User: Which surface does this nanobody cover on the DeoR-family transcriptional regulator from Fannyhessea vaginae?

Target: MNSNGYNTETYQRLTLIRQKLLERGSISTQEISSMFNVSVQTARKYLRDLEAAHQIKRVHGGVVTSSSFFERLRIDIDNKKRLCKAAAQLIESHDTIYIDGGSSYYYLTDYIPSTYNISVFTCSLPIALHIKETTNYKVYVLGGKVNDITFETHSIDTVREAQNYFVDKAFLGISGFTEKEGFTENNAYALALKQQFMKNAKQSIVVAGAKKEGKVALKKAFGFDEIDVFITNKEVHMHLDESIAKQLNILLV

Starting nanobody: QWQLVESGGGLVQAGGSLRLSCTASGFKLGLYNMGWYRQTAGNEREWVAFITTVGSTYYADSVKGRFTISRDNAKNTVYLQMNSLKPEDTAVYYCATGRPSRRRGLSWGQGTPVTVSS

Folding the sequences together gives this model.
């Protein structure tokens, strides 16, 4: 019996179910029953225990992730990892960084050398939890109302809190980009927070994969002339004005 | 601490060639746009050439066709190949990062002097 109130076997099984769910997006009661050679009733008990952690949603015949964050995370996952690996190269030991909400940045801290002394601010509960589970970095979660779908904080109080923080680097999320419209964002609730950290950062970075090229989302977030580094895929082909091309550091993966 | 060190300058006759090198330490040069500048006594620094992180190059009109900027990110070095040199190319040559952020401005090396005799 471990100190968490589960026996060791039950704890290991719940951990494996969570890992499978994160990788695949769903898992059925039948799969759990077969995976551990347990009754369907026992498999349902495991799911009730995981549901209490607010990481899953029960559906007929199994569970799925309860958040659009984890659904988005599964889209283009290998490319998100490659982009995060490139973005991590910008981070120096003793940096304070802001990591915006969005599945694009979930893996960022995985690629920072473990010997670095990093402080992280974020509005994303999933990203904060991931960092706490996988690093010894200092993590500060900006307060406010948690969005039921994204698990991000997006209130006026959140933006007011952000005004008091200055970071070395801000990693900002976006929904789409084009040559003409620049960077655009569907999440209007978070736009003010993104703009605040862009103002308070020494360096602003946008990471966006090729699947976001050509998309115009709800609202303009930034022009290419307003950020310092853009990290995207080699297949992205943009014709930027010479003045912007000289200012903007573009890293292709 | 970011440092840039230029080398390869010297005295050369008109029509000759030199290759300048600029080696970075304390940061990964491949993450930044890089440029070459030159300065004569009593004047402001003049832009000469620029290379982006994706390999695009730009040149001042006075050096187009004669100078070539390149980079070797594995060696953390940027180069300026100067051909068909003219006496008006005489200057101290500096490399600099582009603008790693809007708040940092340009990072400069200490320069390497080039003298082109007629």
């Amino acid at each position: 019996m471990n100190s968490n109130g589960y026996n060791t076997e039950t704890y290991q099984r719940l951990t494996l179910i969570r890992q499978k769910l994160l990788e695949r997006g769903s898992i059925s009661t039948q799969e759990i029953s077969s995976m551990f050679n347990v009754s369907v009733q026992t498999a349902r008990k495991y799911l009730r225990d995981l549901e209490a952690a607010h990481q899953i949603k029960r559906v007929h015949g199994g569970v799925v992730t309860s958040s659009s964050f984890f659904e988005r995370l599964r889209i283009d996952i290998d490319n998100k990892k490659r982009l995060c690996k490139a973005a991590a190269q910008l981070i120096e030991s003793h940096d304070t960084i802001y990591i915006d909400g969005g599945s694009s940045y979930y893996y960022l801290t995985d690629y920072i050398p473990s010997t670095y002394n990093i402080s992280v601010f974020t509005c994303s509960l999933p990203i904060a939890l991931h960092i706490k589970e996988t690093t010894n970095y200092k993590v500060y979660v900006l307060g406010g109302k948690v969005n039921d779908i994204t698990f991000e904080t997006h209130s006026i109080d959140t933006v007011r809190e952000a005004q008091n923080y200055f970071v070395d680097k801000a990693f900002l999320g976006i929904s789409g980009f084009t040559e003409k419209e620049g960077f655009t964002e569907n999440n209007a609730y978070a736009l003010a927070l993104k703009q605040q950290f862009m103002k308070n950062a020494k360096q602003s970075i946008v990471v966006a994969g090729a699947k976001k090229e050509g998309k115009v989302a709800l609202k303009k977030a930034f022009g290419f002339d307003e950020i310092d580094v853009f990290i995207t895929n080699k297949e992205v082909h943009m014709h930027l004005d010479e003045s912007i091309a000289k200012q903007l550091n573009i890293l292709l993966v | 601490q970011w440092q840039l060190v230029e080398s390869g300058g010297g005295l050369v006759q008109a029509g000759g060639s030199l290759r300048l090198s600029c080696t970075a330490s304390g940061f990964k040069l491949g993450l930044y746009n890089m440029g070459w500048y030159r300065q004569t006594a009593g004047n402001e620094r003049e832009w000469v050439a620029f290379i982006t992180t994706v390999g695009s190059t730009y040149y001042a009109d006075s050096v187009k066709g004669r100078f070539t900027i390149s980079r070797d990110n594995a060696k953390n070095t940027v180069y300026l190949q100067m051909n068909s040199l003219k006496p008006e190319d005489t200057a101290v040559y500096y490399c600099a990062t582009g603008r790693p952020s809007r708040r940092r401005g340009l990072s400069w090396g200490q320069g390497t002097p080039v003298t082109v005799s007629s």

Advisor: It covers the helix and strand running from target E242 to L252, with neighbouring patches around Q89, L90, K202, Q203 and D228. Numbering is sequential along each chain, not an antibody scheme. All structures and outcomes here are computed, not measured.

User: What do binder changes S56G and G98L do?

Advisor: The variant ranks higher and becomes the incumbent, the design that further changes build on. Position 56 in CDR2 has no stable contact either way, while L98 in CDR3 now grazes target K246. Binder R102 loses its hydrogen bond to the target's E226 backbone. These contacts do not explain the gain.

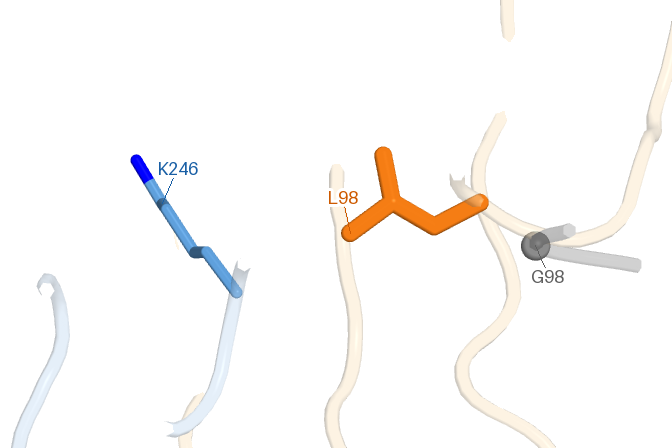
G98L beside target K246, with the old residue gray, the new one orange and the target blue. These views use one predicted model apiece and draw its polar contacts as dashes; the discussion ignores those that don't recur across predictions.

User: And F50L with L98N?

Advisor: This pair is expected to help, and both are kept. In CDR2, leucine rests against target K246 as phenylalanine did. N98 hydrogen-bonds to the target's Q247 backbone and, through its own backbone, to N249. A polar residue may suit that exposed backbone, though either change could be responsible.

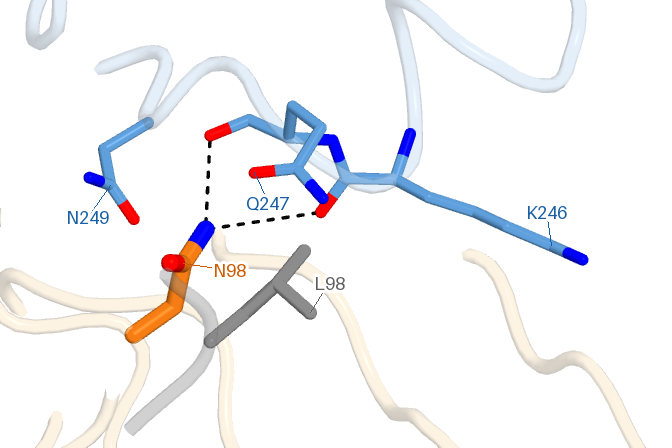
L98N near target K246, Q247 and N249, with the old binder laid onto the new pose.

User: What about L31M and T53K?

Advisor: They rank far lower, so the incumbent stays. There, L31 in CDR1 nestles against target Q89, L90 and L251, while T53 in CDR2 touches N249 and L251 and hydrogen-bonds to the I250 backbone. The variant cannot be placed reliably; perhaps a long, charged lysine fits poorly against that strand.

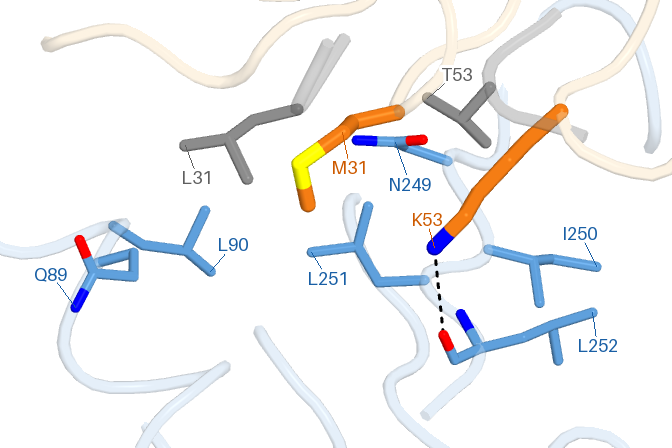
T53K and L31M with target Q89, L90 and N249 to L252.

User: How do T53S and R102N fare?

Advisor: They are expected to hurt and are dropped. Serine keeps the bond to target I250 but, lacking threonine's methyl, loses the packing against N249 and L251. In CDR3, R102 bonds to the target's M198 backbone and forms a salt bridge with D228, whereas the shorter, neutral asparagine only brushes K202.

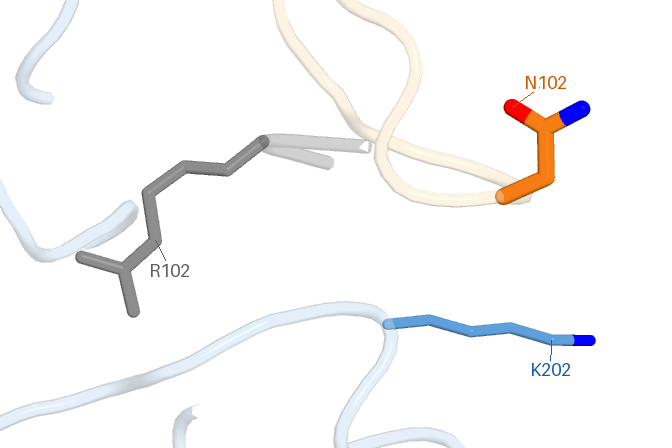
R102N beside target K202, with the old binder laid onto the new pose.

User: Suppose CDR3 takes R99L, P100D and R103S.

Advisor: That variant ranks higher and is the new incumbent. L99 gives up a salt bridge with target E92, and S103 loses arginine's faint contacts. D100 lies against target K202, where proline met Q203 and D228. Binder N98 loses its Q247 bond but gains a backbone bond to Q203, while binder K28 and N33 gain packing against Q89 and N249, respectively. A less positive loop may suit this lysine-bearing patch, but no change is isolated.

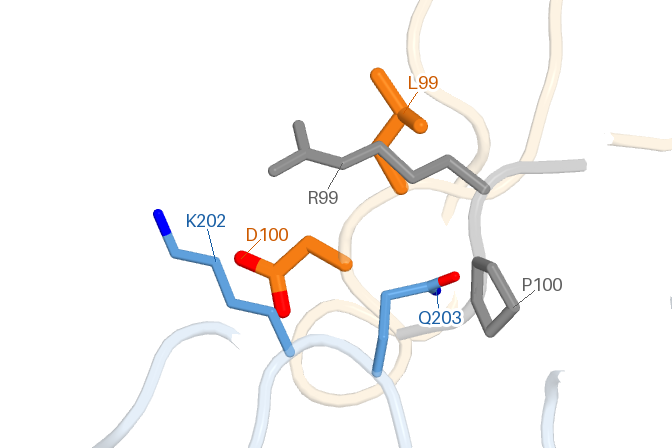
P100D and R99L near target K202 and Q203, with the old binder laid onto the new pose.

User: What follows from N33Y and L99K?

Advisor: A far lower rank, leaving the incumbent in place. N33 in CDR1 hydrogen-bonds to the target backbone at K246 and L248; bulky tyrosine loses both bonds and leans on K246 instead. K99 restores the salt bridge to target E92, which evidently cannot rescue the pair.

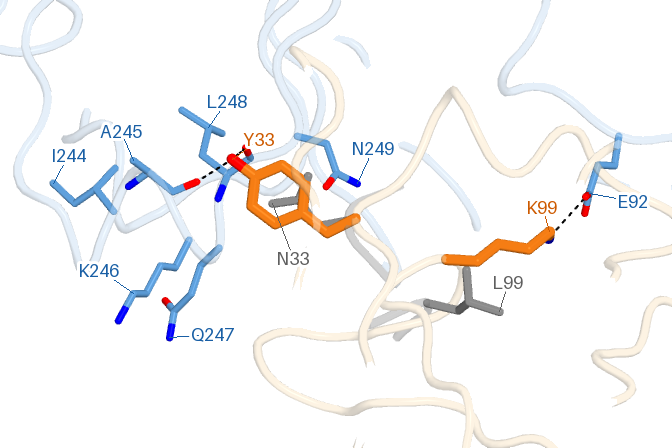
N33Y and L99K with target E92 and I244 to N249.

User: And N33D with S101G?

Advisor: These are expected to hurt greatly, and neither is kept. No dependable pose emerges. Aspartate lacks the amide that lets N33 donate hydrogen bonds to backbone carbonyls, and glycine lacks the hydroxyl that S101 offers target D228. Either loss could matter.

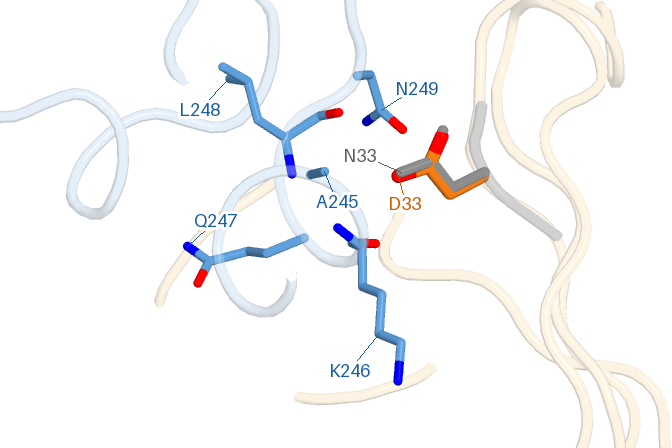
N33D near target A245 to N249, with the variant laid onto the earlier design's pose.

User: How about Y58Q and L99K?

Advisor: The variant ranks lower and is set aside. Y58 in CDR2 lays its ring against target E242 and K246, which glutamine hardly reaches. K99 pairs with target E92 but also approaches K169, so repulsion may offset the attraction.

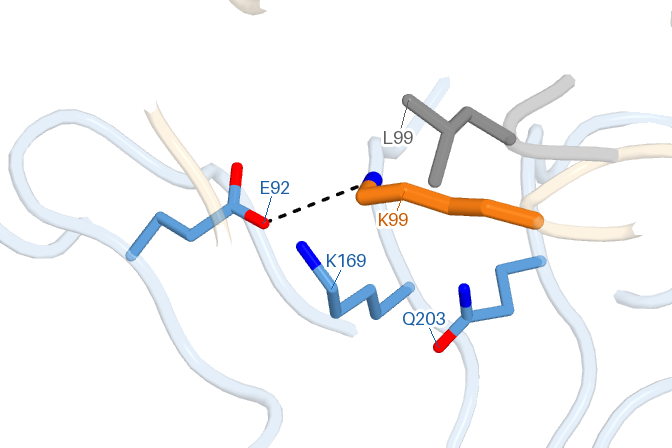
L99K among target E92, K169 and Q203.

User: What do N98L, D100P and R104G do?

Advisor: Together they are expected to hurt, so the incumbent stands. Position 98 loses its backbone bond to target Q203, position 100 leaves K202, and binder S101 loses its backbone bond to K202. Position 104 has no lasting contact either way. The losses suggest that CDR3 sits less snugly.

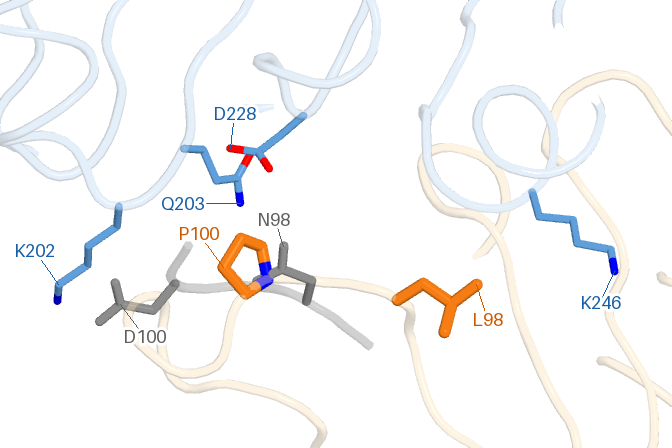
N98L and D100P with target K202, Q203, D228 and K246.

User: And G26H, L99V and D100T?

Advisor: They rank lower and are not carried forward. Position 26 in CDR1 still only skims target E92, and position 99 remains loosely engaged. T100 loses aspartate's contact with target K202, and binder N98 its bond to Q203. This fits a preference for aspartate near that lysine without proving it.

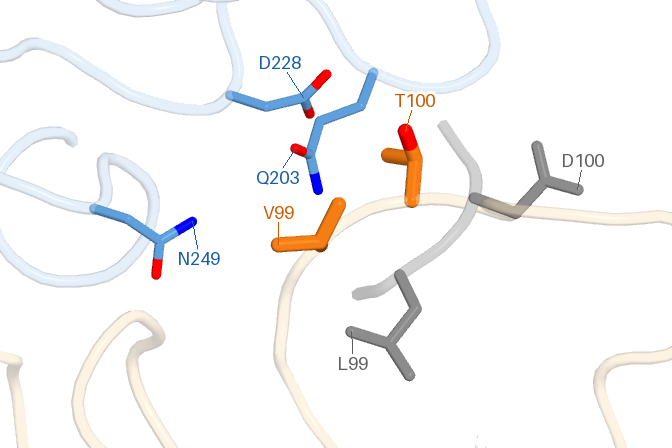
L99V and D100T near target Q203, D228 and N249, with the old binder laid onto the new pose.

User: What happens with Y58F and R102L?

Advisor: The rank is about the same, and the incumbent is retained. Phenylalanine covers target E242 and K246 as tyrosine does, and leucine takes over arginine's packing along N200, A201 and K202. The hydroxyl and the positive charge both appear dispensable here.

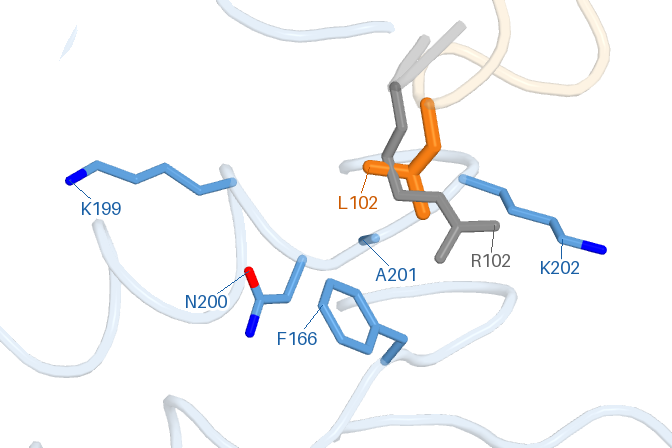
R102L beside target F166 and K199 to K202.

User: What about N33Y with V54F?

Advisor: This variant ranks far lower and is discarded. Its placement is too uncertain to read contacts from. In the incumbent, N33 bonds to the target backbone and V54 in CDR2 sits against target I250 and L252; two aromatic rings may be too bulky there.

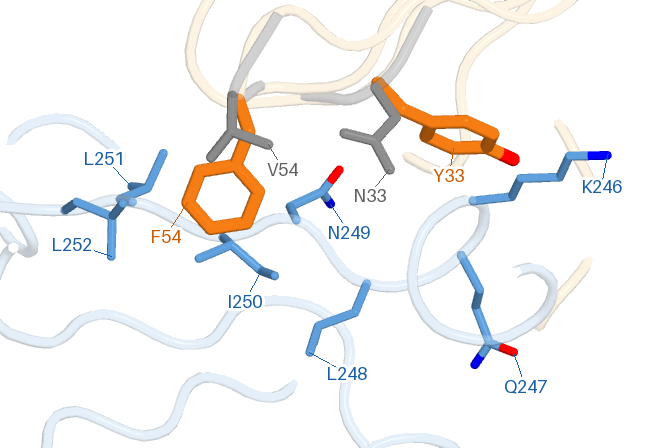
N33Y and V54F along target K246 to L252, with the variant laid onto the earlier design's pose.

User: How do L31H and T53I compare?

Advisor: They are expected to hurt badly, so neither stays. H31 gains hydrogen bonds around target Q89, L90 and E92 but abandons L251. I53, having no hydroxyl, loses the I250 bond and also leaves L251, while binder N33 loses its L248 bond. The new polar contacts seem a poor trade for that hold on the strand.

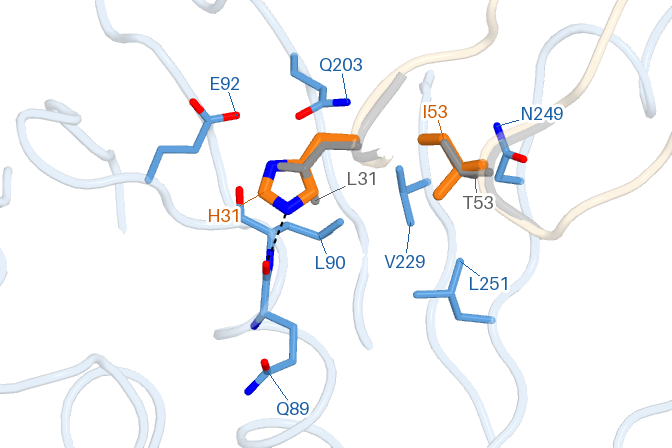
L31H and T53I near target Q89, L90, E92, N249 and L251, with the old binder laid onto the new pose.

User: And N33R with S101T?

Advisor: The pair ranks lower than the incumbent, which remains. T101 preserves serine's bonds to target K202 and D228 and adds a side-chain bond to the K202 backbone. R33 reaches target Q247 but loses the K246 and L248 bonds, making it the likelier cause.

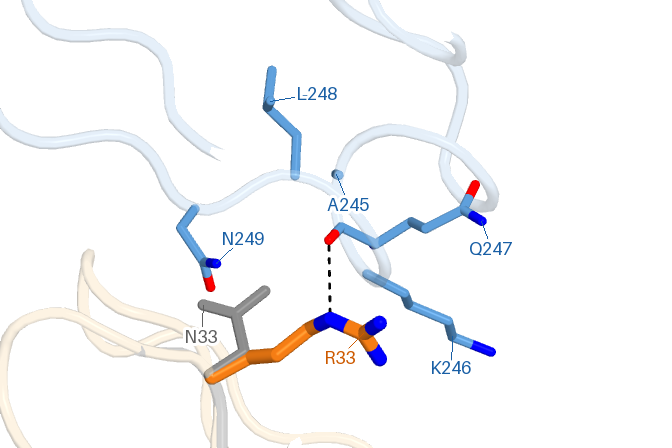
N33R beside target A245 to N249.

User: What of N33T, V54I and D100P?

Advisor: They rank far lower and are dropped. T33 bonds to target A245 and N249, losing K246 and L248. I54 extends its packing to target D241 and A245, while P100 makes no stable contact. The wider packing apparently does not offset the losses.

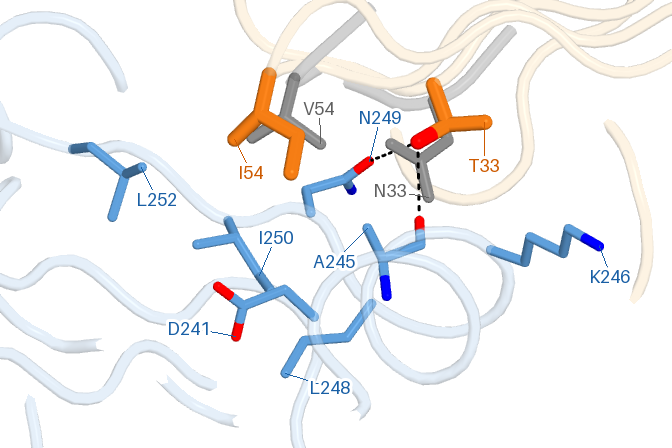
N33T and V54I with target D241, A245, K246, L248, N249, I250 and L252.

User: And Y32H with N33A?

Advisor: These are expected to hurt substantially and are not adopted. Y32 in CDR1 rests on target L90, whereas histidine only grazes Q203 and N249. Alanine keeps the main-chain bond to N249, but its methyl cannot replace asparagine's hydrogen bonds.

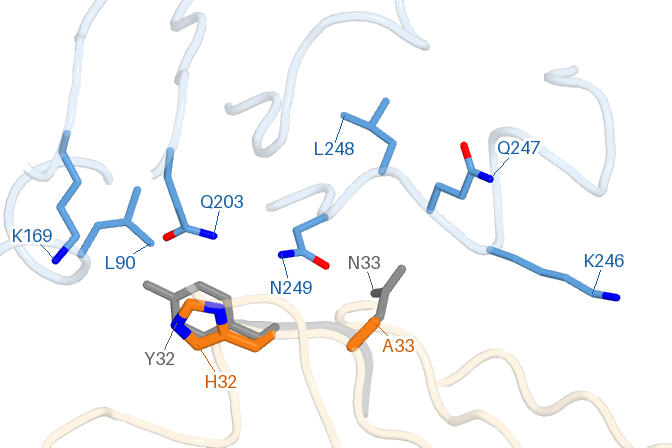
N33A and Y32H with target L90, K169, Q203 and K246 to N249.

User: Which design ranks highest overall?

Advisor: The one carrying F50L, S56G, G98N, R99L, P100D and R103S. It ranks far higher than the start, and its interface is predicted with confidence.

Final nanobody: QWQLVESGGGLVQAGGSLRLSCTASGFKLGLYNMGWYRQTAGNEREWVALITTVGGTYYADSVKGRFTISRDNAKNTVYLQMNSLKPEDTAVYYCATNLDSRSRGLSWGQGTPVTVSS

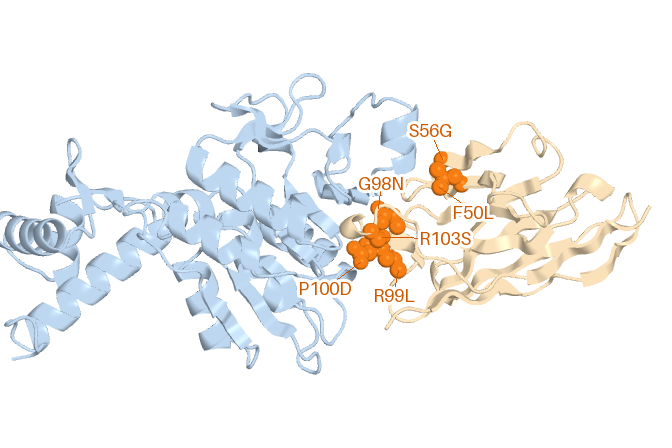
The final complex, with the target pale blue, the binder pale orange and side chains that differ from the start as orange spheres.

User: What does this target want from a binder?

Advisor: The predictions favor compact hydrogen-bond donors facing the target backbone from K246 to I250, namely binder N33 and T53. Around them they favor hydrophobic packing from binder L31, Y32, L50 and V54, plus an aromatic ring at 58. In CDR3 they favor N98, D100 beside target K202, and a hydroxyl at 101 for target D228, while arginine or leucine can supply the packing at 102.

They disfavor replacing N33 or T53, returning proline to 100, or trading contacts along the helix and strand for polar contacts with target E92. Because the changes all come in combinations, each single-position preference remains an inference.